Student: What are we starting from?

Tutor: A nanobody against a cyanobacterial ArsR-family transcriptional regulator. All structures and binding effects here are computed, not measured.

Target: MPSSNLSGMLTCFRALSDPIRLNVINLLQEKEMCVGDICLALKIAQPKLSFHLRVLRESGLLQTRQEGRWIYYRLNPLQFQALIESLAQSASD

Starting binder: QVQLQESGGGLVQAGGSLRLSCAASGSTSNILGMGWYRQAPGKQRELLASITTAGVTSYADSVKDRFTISRDNAKNTVYLQINSLKPEDTAVYYCNSDYESEDGLAVNYWGQGTQVTVSS

Structure prediction before any mutation:
């Protein structure tokens, strides 16, 4: 099973290899946030932030949740756990 | 703008299997990922599985050993194979898409749902 997850793991590492995206992940560890709140917290314009949010969503590291007309971004803990387990398996050899 | 149509539900005996399909049409190139949810009567809708255009999947703990999500990009269709079904899996199963507008905003589209009924 480890070899079948390699493409997904690579995609996750590529998504994590950016200081803005790491800051987004750190910010979302405490709570879900809408795009406007993330823009304010990181002092980044929305078009630039939306690009980074897209990369994180494509990797599966972020999910969205709709509440009314608001879209909230949150970490996908199952994807982070899968990545951690894949790395731990490699290190145990 | 996308339209989602689920199919493949029905009545099945406990221990059985079904394969659900969700066909996407419209502006499908803007879809970043798709997922399956279910909602039993009187319960909140729960996320079961998702798959991104990069092929990254995730599963809820309650189903990860029994359910498998897959995608056929040529048909713009995602599938949910649901095995070892139990009466508590009885619900309406919904397909969802994570769509990105031209302005870079996330938009969610939903199908109408397909009923799965598991008899003991």
């Amino acid at each position: 099973m480890p070899s079948s997850n390699l493409s997904g793991m690579l995609t996750c590492f590529r998504a994590l290899s950016d200081p803005i995206r790491l800051n987004v992940i750190n910010l979302l560890q405490e709570k879900e946030m809408c795009v406007g709140d993330i823009c304010l917290a990181l002092k980044i314009a929305q078009p630039k932030l939306s690009f980074h949010l897209r990369v994180l969503r494509e990797s599966g590291l972020l999910q969205t949740r709709q509440e009314g007309r608001w879209i909230y971004y949150r970490l996908n803990p199952l994807q982070f756990q899968a990545l951690i387990e894949s790395l731990a398996q490699s290190a145990s050899d | 703008q996308v339209q989602l149509q689920e199919s493949g539900g029905g009545l099945v005996q406990a221990g059985g299997s079904l394969r659900l399909s969700c066909a996407a049409s419209g502006s499908t190139s803007n879809i970043l990922g798709m997922g399956w949810y279910r909602q039993a009567p009187g319960k909140q809708r729960e996320l079961l599985a998702s798959i991104t255009t990069a092929g990254v999947t995730s599963y809820a703990d309650s189903v990860k050993d029994r359910f498998t999500i897959s995608r056929d990009n040529a048909k713009n269709t995602v599938y949910l194979q649901i095995n070892s079904l139990k009466p508590e899996d009885t619900a309406v199963y919904y397909c969802n898409s994570d769509y990105e507008s031209e302005d870079g905003l996330a938009v969610n589209y939903w199908g109408q749902g397909t009923q799965v009924t598991v008899s003991s």

Numbering runs sequentially along each chain. The binder's CDR1 Leu32 rests against the target's helical Arg54, Arg57 and Glu58. In CDR2, Thr52 hydrogen-bonds to the Glu58 backbone, and Val56 lies against target Thr11 and Ser59. In CDR3, Asp98 forms a salt bridge with Arg57, and Glu100 with both arginines.

Student: If we introduce L32I, T52L and Y59L, should we expect improvement?

Tutor: No, expect a steep decline, with no reliable pose. Leu52 lacks the hydroxyl that probably bonds to the target's Glu58 backbone, Ile32 changes the branching beside the arginines, and binder Tyr59 only grazes target Leu78 beforehand. Their effects can't be separated.

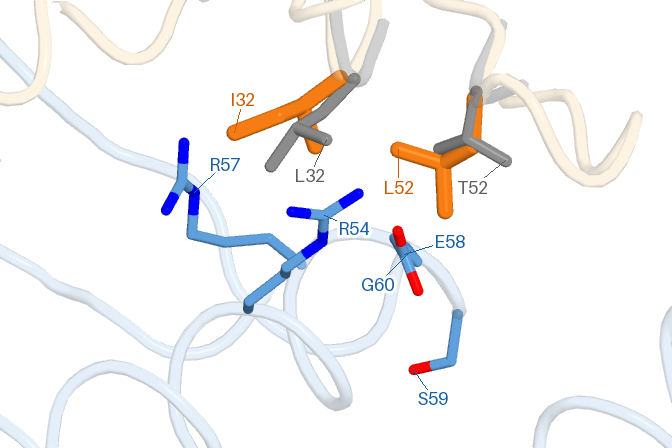
T52L and L32I overlaid on the parent's pose near target Arg54, Arg57 and Glu58, with old side chains gray, new ones orange and target residues blue. Throughout, dashed lines are the polar contacts of just the one model drawn; a bond that most other predictions lack is treated as absent in the text.

Student: Tighter or looser after T53D, E100L and L105V?

Tutor: Much looser, by prediction, and the placement becomes uncertain. Leu100 cannot form salt bridges with the target's arginines, and Asp53 brings negative charge near target Glu58. Either could hurt, while binder Leu105 has little contact to lose.

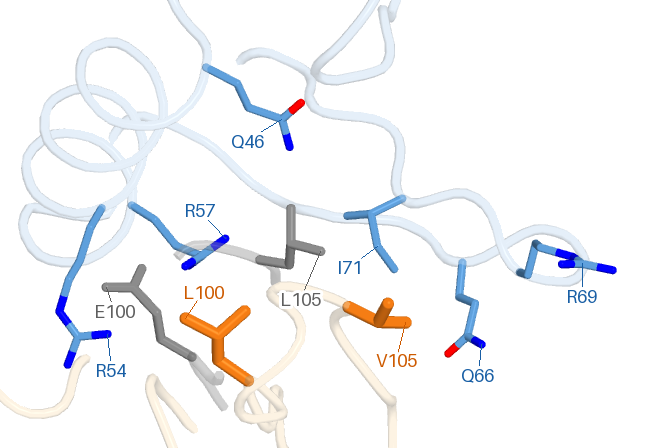
E100L and L105V with target Gln46, Arg54 and Arg57.

Student: So if I introduce Y99F, does binding go down?

Tutor: No, predicted binding holds steady. Either ring in this CDR3 position just brushes target Arg57, so the hydroxyl seems dispensable. We keep the parent.

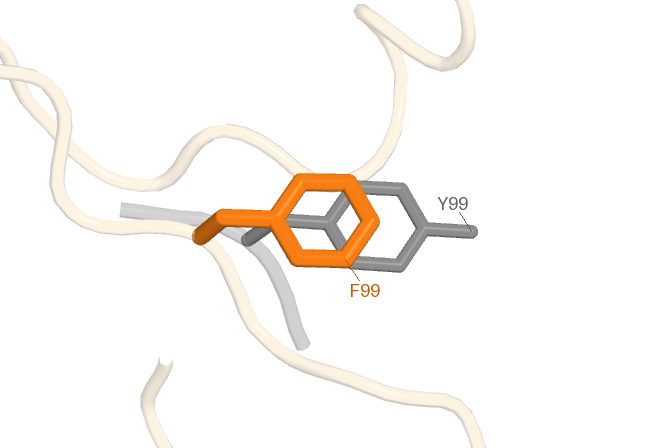
Y99F, with no target residue close enough to draw.

Student: Are D98T and L105R likely to hurt the interaction?

Tutor: Yes, they likely do, and no dependable pose emerges. Thr98 gives up the charge that pairs with target Arg57, while Arg105, replacing a leucine that skims target Gln46, adds positive charge facing an already basic surface. Both are plausible causes.

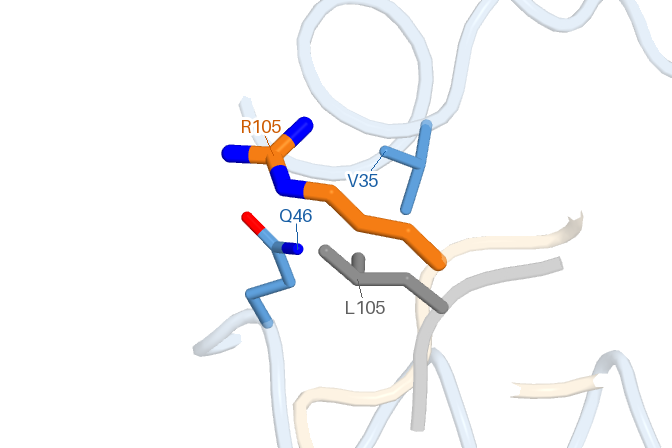
L105R with target Val35 and Gln46.

Student: How do T53N and T57Y affect the thermodynamic favorability of binding?

Tutor: It goes up in the prediction, making this the parent. In CDR2, Thr53 hardly reaches target Glu58, whereas Asn53 packs and hydrogen-bonds there, as suits an amide beside a carboxylate. Tyr57 lightly touches target Ser4, Asn5 and Gln79. The new bond may explain the gain, but neither mutation appears alone.

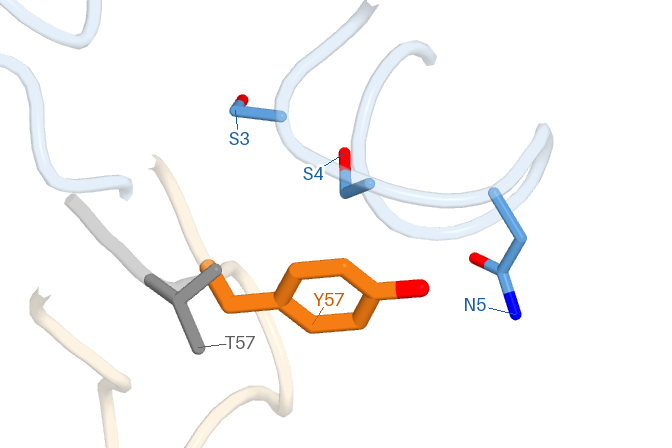
T57Y with target Ser3, Ser4 and Asn5.

Student: What do G104Q and N108E do to affinity?

Tutor: They lower predicted affinity. Binder Asn108 hydrogen-bonds to Thr64 and Gln66 on a target strand. Glu108 leans on Arg65 and bonds to the Gln66 backbone but loses Thr64, perhaps because its side chain can't donate a hydrogen bond. Position 104 stays marginal beside target Ser50, though replacing glycine could constrain the loop.

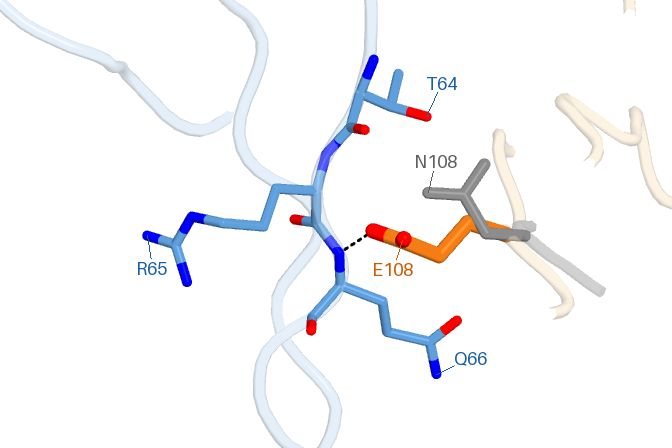
N108E with target Thr64, Arg65 and Gln66.

Student: Should we expect L32F, N53D and V56R to improve the binder?

Tutor: No, expect a large decline, without a trustworthy pose. Asp53 swaps the amide bonded to target Glu58 for a like charge. Arg56 is long and charged where valine nestles against target Gly8, Thr11 and Ser59, and Phe32 may crowd the helix.

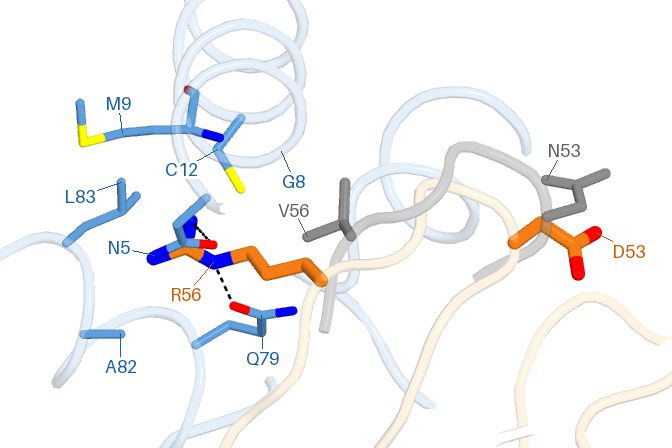
V56R and N53D with target Asn5, Gly8, Cys12 and Gln79.

Student: Tighter or looser with V56L, S58I and A106N?

Tutor: Far looser, as modelled, with no settled position. Each enlarges a residue already in contact: binder Val56 by target Gly8, Ser58 by Leu78 and Gln79, and Ala106 by Thr64 and Tyr73. Crowding is a reasonable guess.

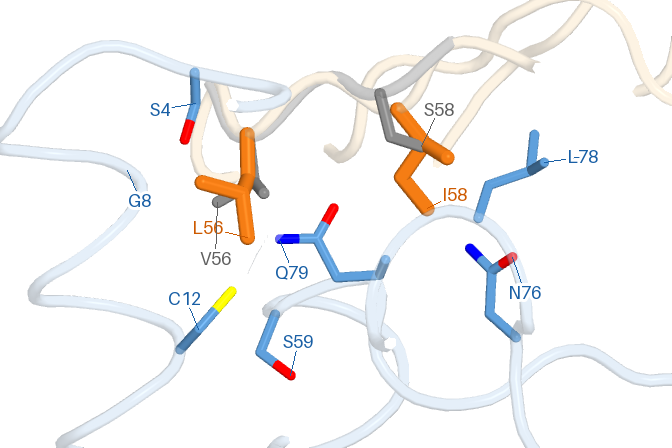
V56L and S58I overlaid on the parent's pose near target Gly8, Ser59, Leu78 and Gln79.

Student: If I introduce L32V and V107Q, does binding drop?

Tutor: No, it is predicted to rise, and both carry forward. Val32 keeps target Arg57 and Glu58 but releases Arg54, and position 107's faint contact moves from target Gln66 to Ile71. Binder Lys64 also loses its salt bridge to target Glu85, and binder Ser58 its packing on Gln79. These contacts don't explain the gain.

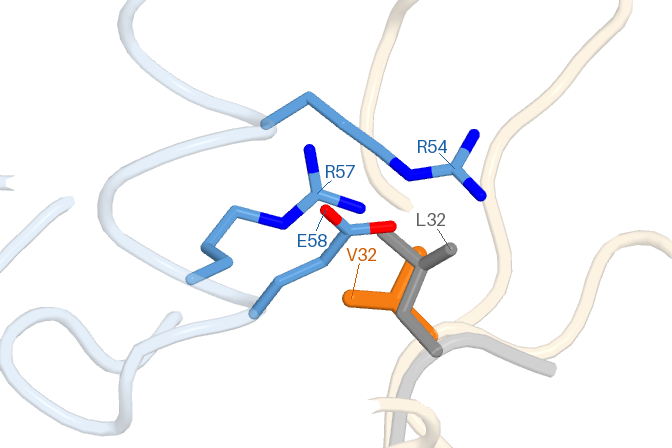
L32V with target Arg54, Arg57 and Glu58.

Student: Is A54M likely to hurt?

Tutor: No, it should help, and it joins the parent. Binder Ala54 scarcely reaches target Thr11 and Glu58, while methionine lies against both. Its flexible, nonpolar chain probably covers the threonine methyl and the glutamate's carbon stem.

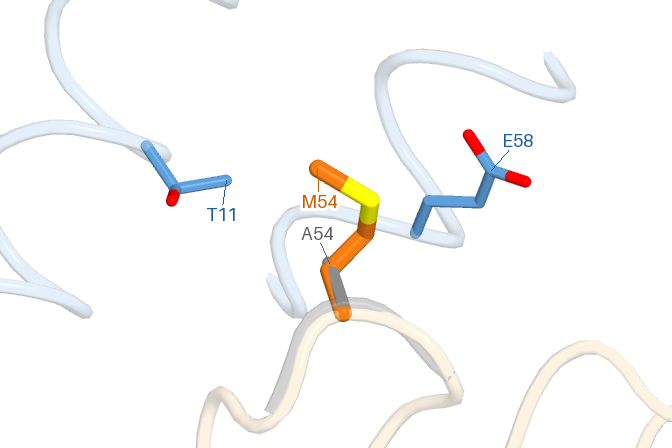
A54M with target Thr11 and Glu58.

Student: How does favorability respond to T52S, Y57T and N108Q?

Tutor: The computed favorability falls sharply. Ser52 retains its contacts with target Glu58, but Thr57 loses tyrosine's packing and hydrogen bond at target Ser3. The longer Gln108 bonds to the target's Thr64 backbone and drops the hydrogen bonds to Gln66. Binder Val56 also leaves target Gly8.

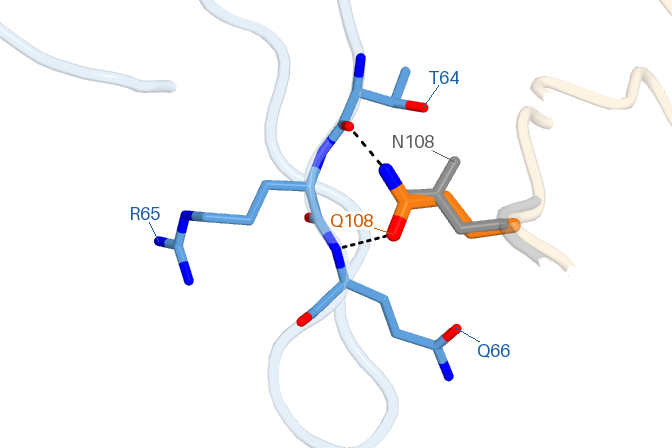
N108Q with target Thr64, Arg65 and Gln66.

Student: What do M34I and Y57T do to affinity?

Tutor: Nothing meaningful in the prediction, so the parent stays. Binder position 34 has no lasting contact either way, and Thr57 again loses target Ser3. Unless Ile34 compensates, that contact matters little, which points to T52S or N108Q in the previous round.

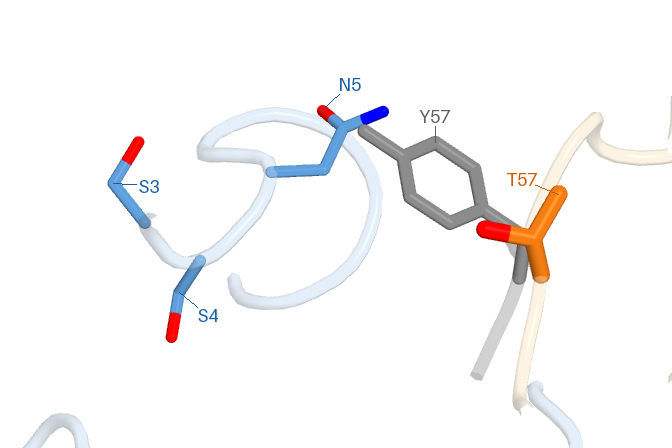
Y57T with target Ser3, Ser4 and Asn5.

Student: With G55Q and Y59I, should we expect improvement?

Tutor: No, expect a severe decline and an unresolved pose. Binder Gly55 makes no stable contact and Tyr59 only skims target Leu78, so contacts offer little explanation. CDR2 may need glycine's backbone freedom or the tyrosine's support.

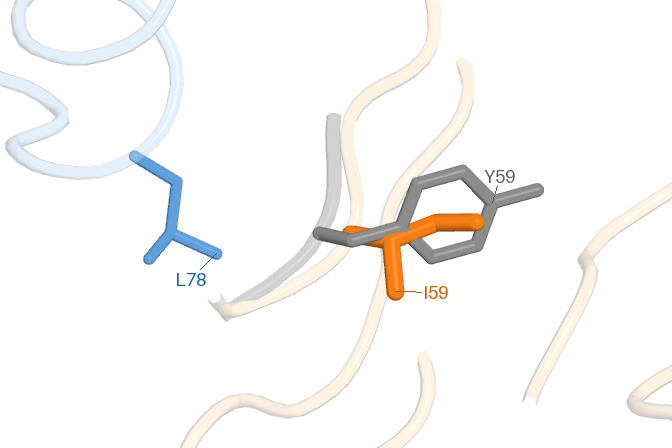
Y59I overlaid on the parent's pose near target Leu78.

Student: Tighter or looser after A106V?

Tutor: Much looser is the prediction, with no convincing pose. Binder Ala106 sits against target Tyr73, and valine's extra methyls may not fit as this parent presents CDR3.

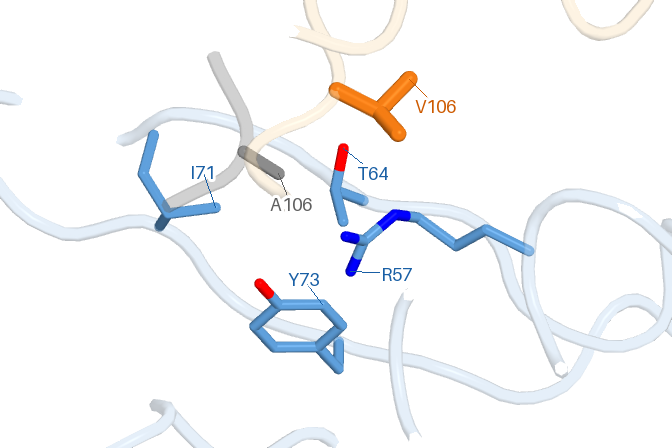
A106V with target Arg57, Thr64, Ile71 and Tyr73.

Student: And if I combine G33S, M34V and A106V, does binding go down?

Tutor: No, predicted binding goes up, and all three are kept. Val106 now packs against target Arg57 and Ile71 instead of Tyr73, and binder Gln107 gains a hydrogen bond to target Gln66. Binder Ser33 and Val34, like their predecessors, make no sustained contact. Since A106V alone does badly, they may reposition the loops to accommodate it.

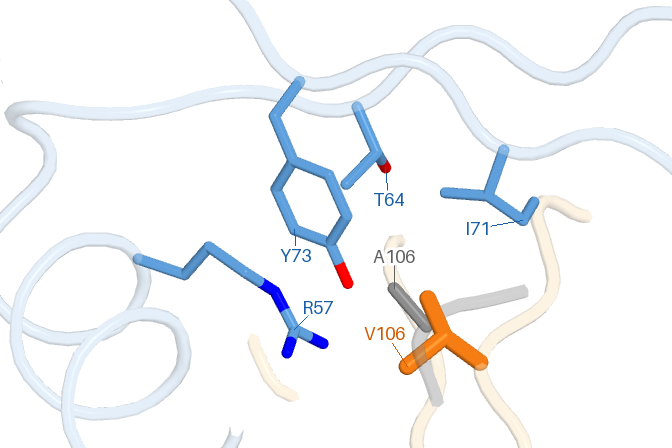
A106V with target Arg57, Thr64, Ile71 and Tyr73.

Student: Is V32L likely to harm the interaction?

Tutor: Yes, it likely does, badly. In this parent Val32 fits against target Arg54, Arg57 and Glu58, whereas leucine merely grazes Arg57 and Gln79. The pose shifts, pulling binder Tyr57 off target Asn5 and binder Asn108 off Gln66. The starting design accommodates leucine, so the accumulated mutations may leave less room.

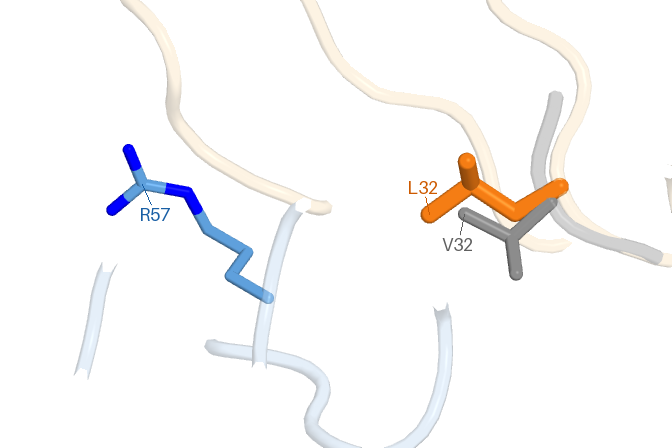
V32L near target Arg57, with the old binder overlaid on the new pose.

Student: Which design comes out best?

Tutor: The parent from round 15, carrying L32V, G33S, M34V, T53N, A54M, T57Y, A106V and V107Q. Its predicted binding is far better than the start's, with a confidently modelled interface.

Final binder: QVQLQESGGGLVQAGGSLRLSCAASGSTSNIVSVGWYRQAPGKQRELLASITNMGVYSYADSVKDRFTISRDNAKNTVYLQINSLKPEDTAVYYCNSDYESEDGLVQNYWGQGTQVTVSS

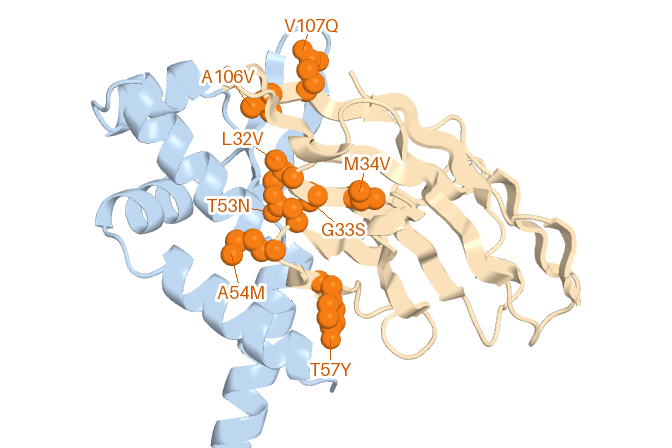
The final complex, with the target pale blue, the binder pale orange and mutated side chains as orange spheres.

Student: So what does this target want from a binder?

Tutor: The predictions favor complementing its Arg54, Arg57 and Glu58 patch: acids at binder positions 98 and 100, compact Val32, and Thr52 and Asn53 hydrogen-bonding to Glu58. Binder Met54 and Val56 supply nonpolar packing around target Thr11. At the target's Thr64 and Gln66, they favor the binder amides Gln107 and Asn108, with Val106 alongside only when Ser33 and Val34 accompany it.

They argue against leucine at 32 in the final design. More tentatively, since these mutations come in groups, avoid removing the CDR3 acids, placing an acid at 53, enlarging 56 or 58, lengthening 108, or replacing Gly55 and Tyr59.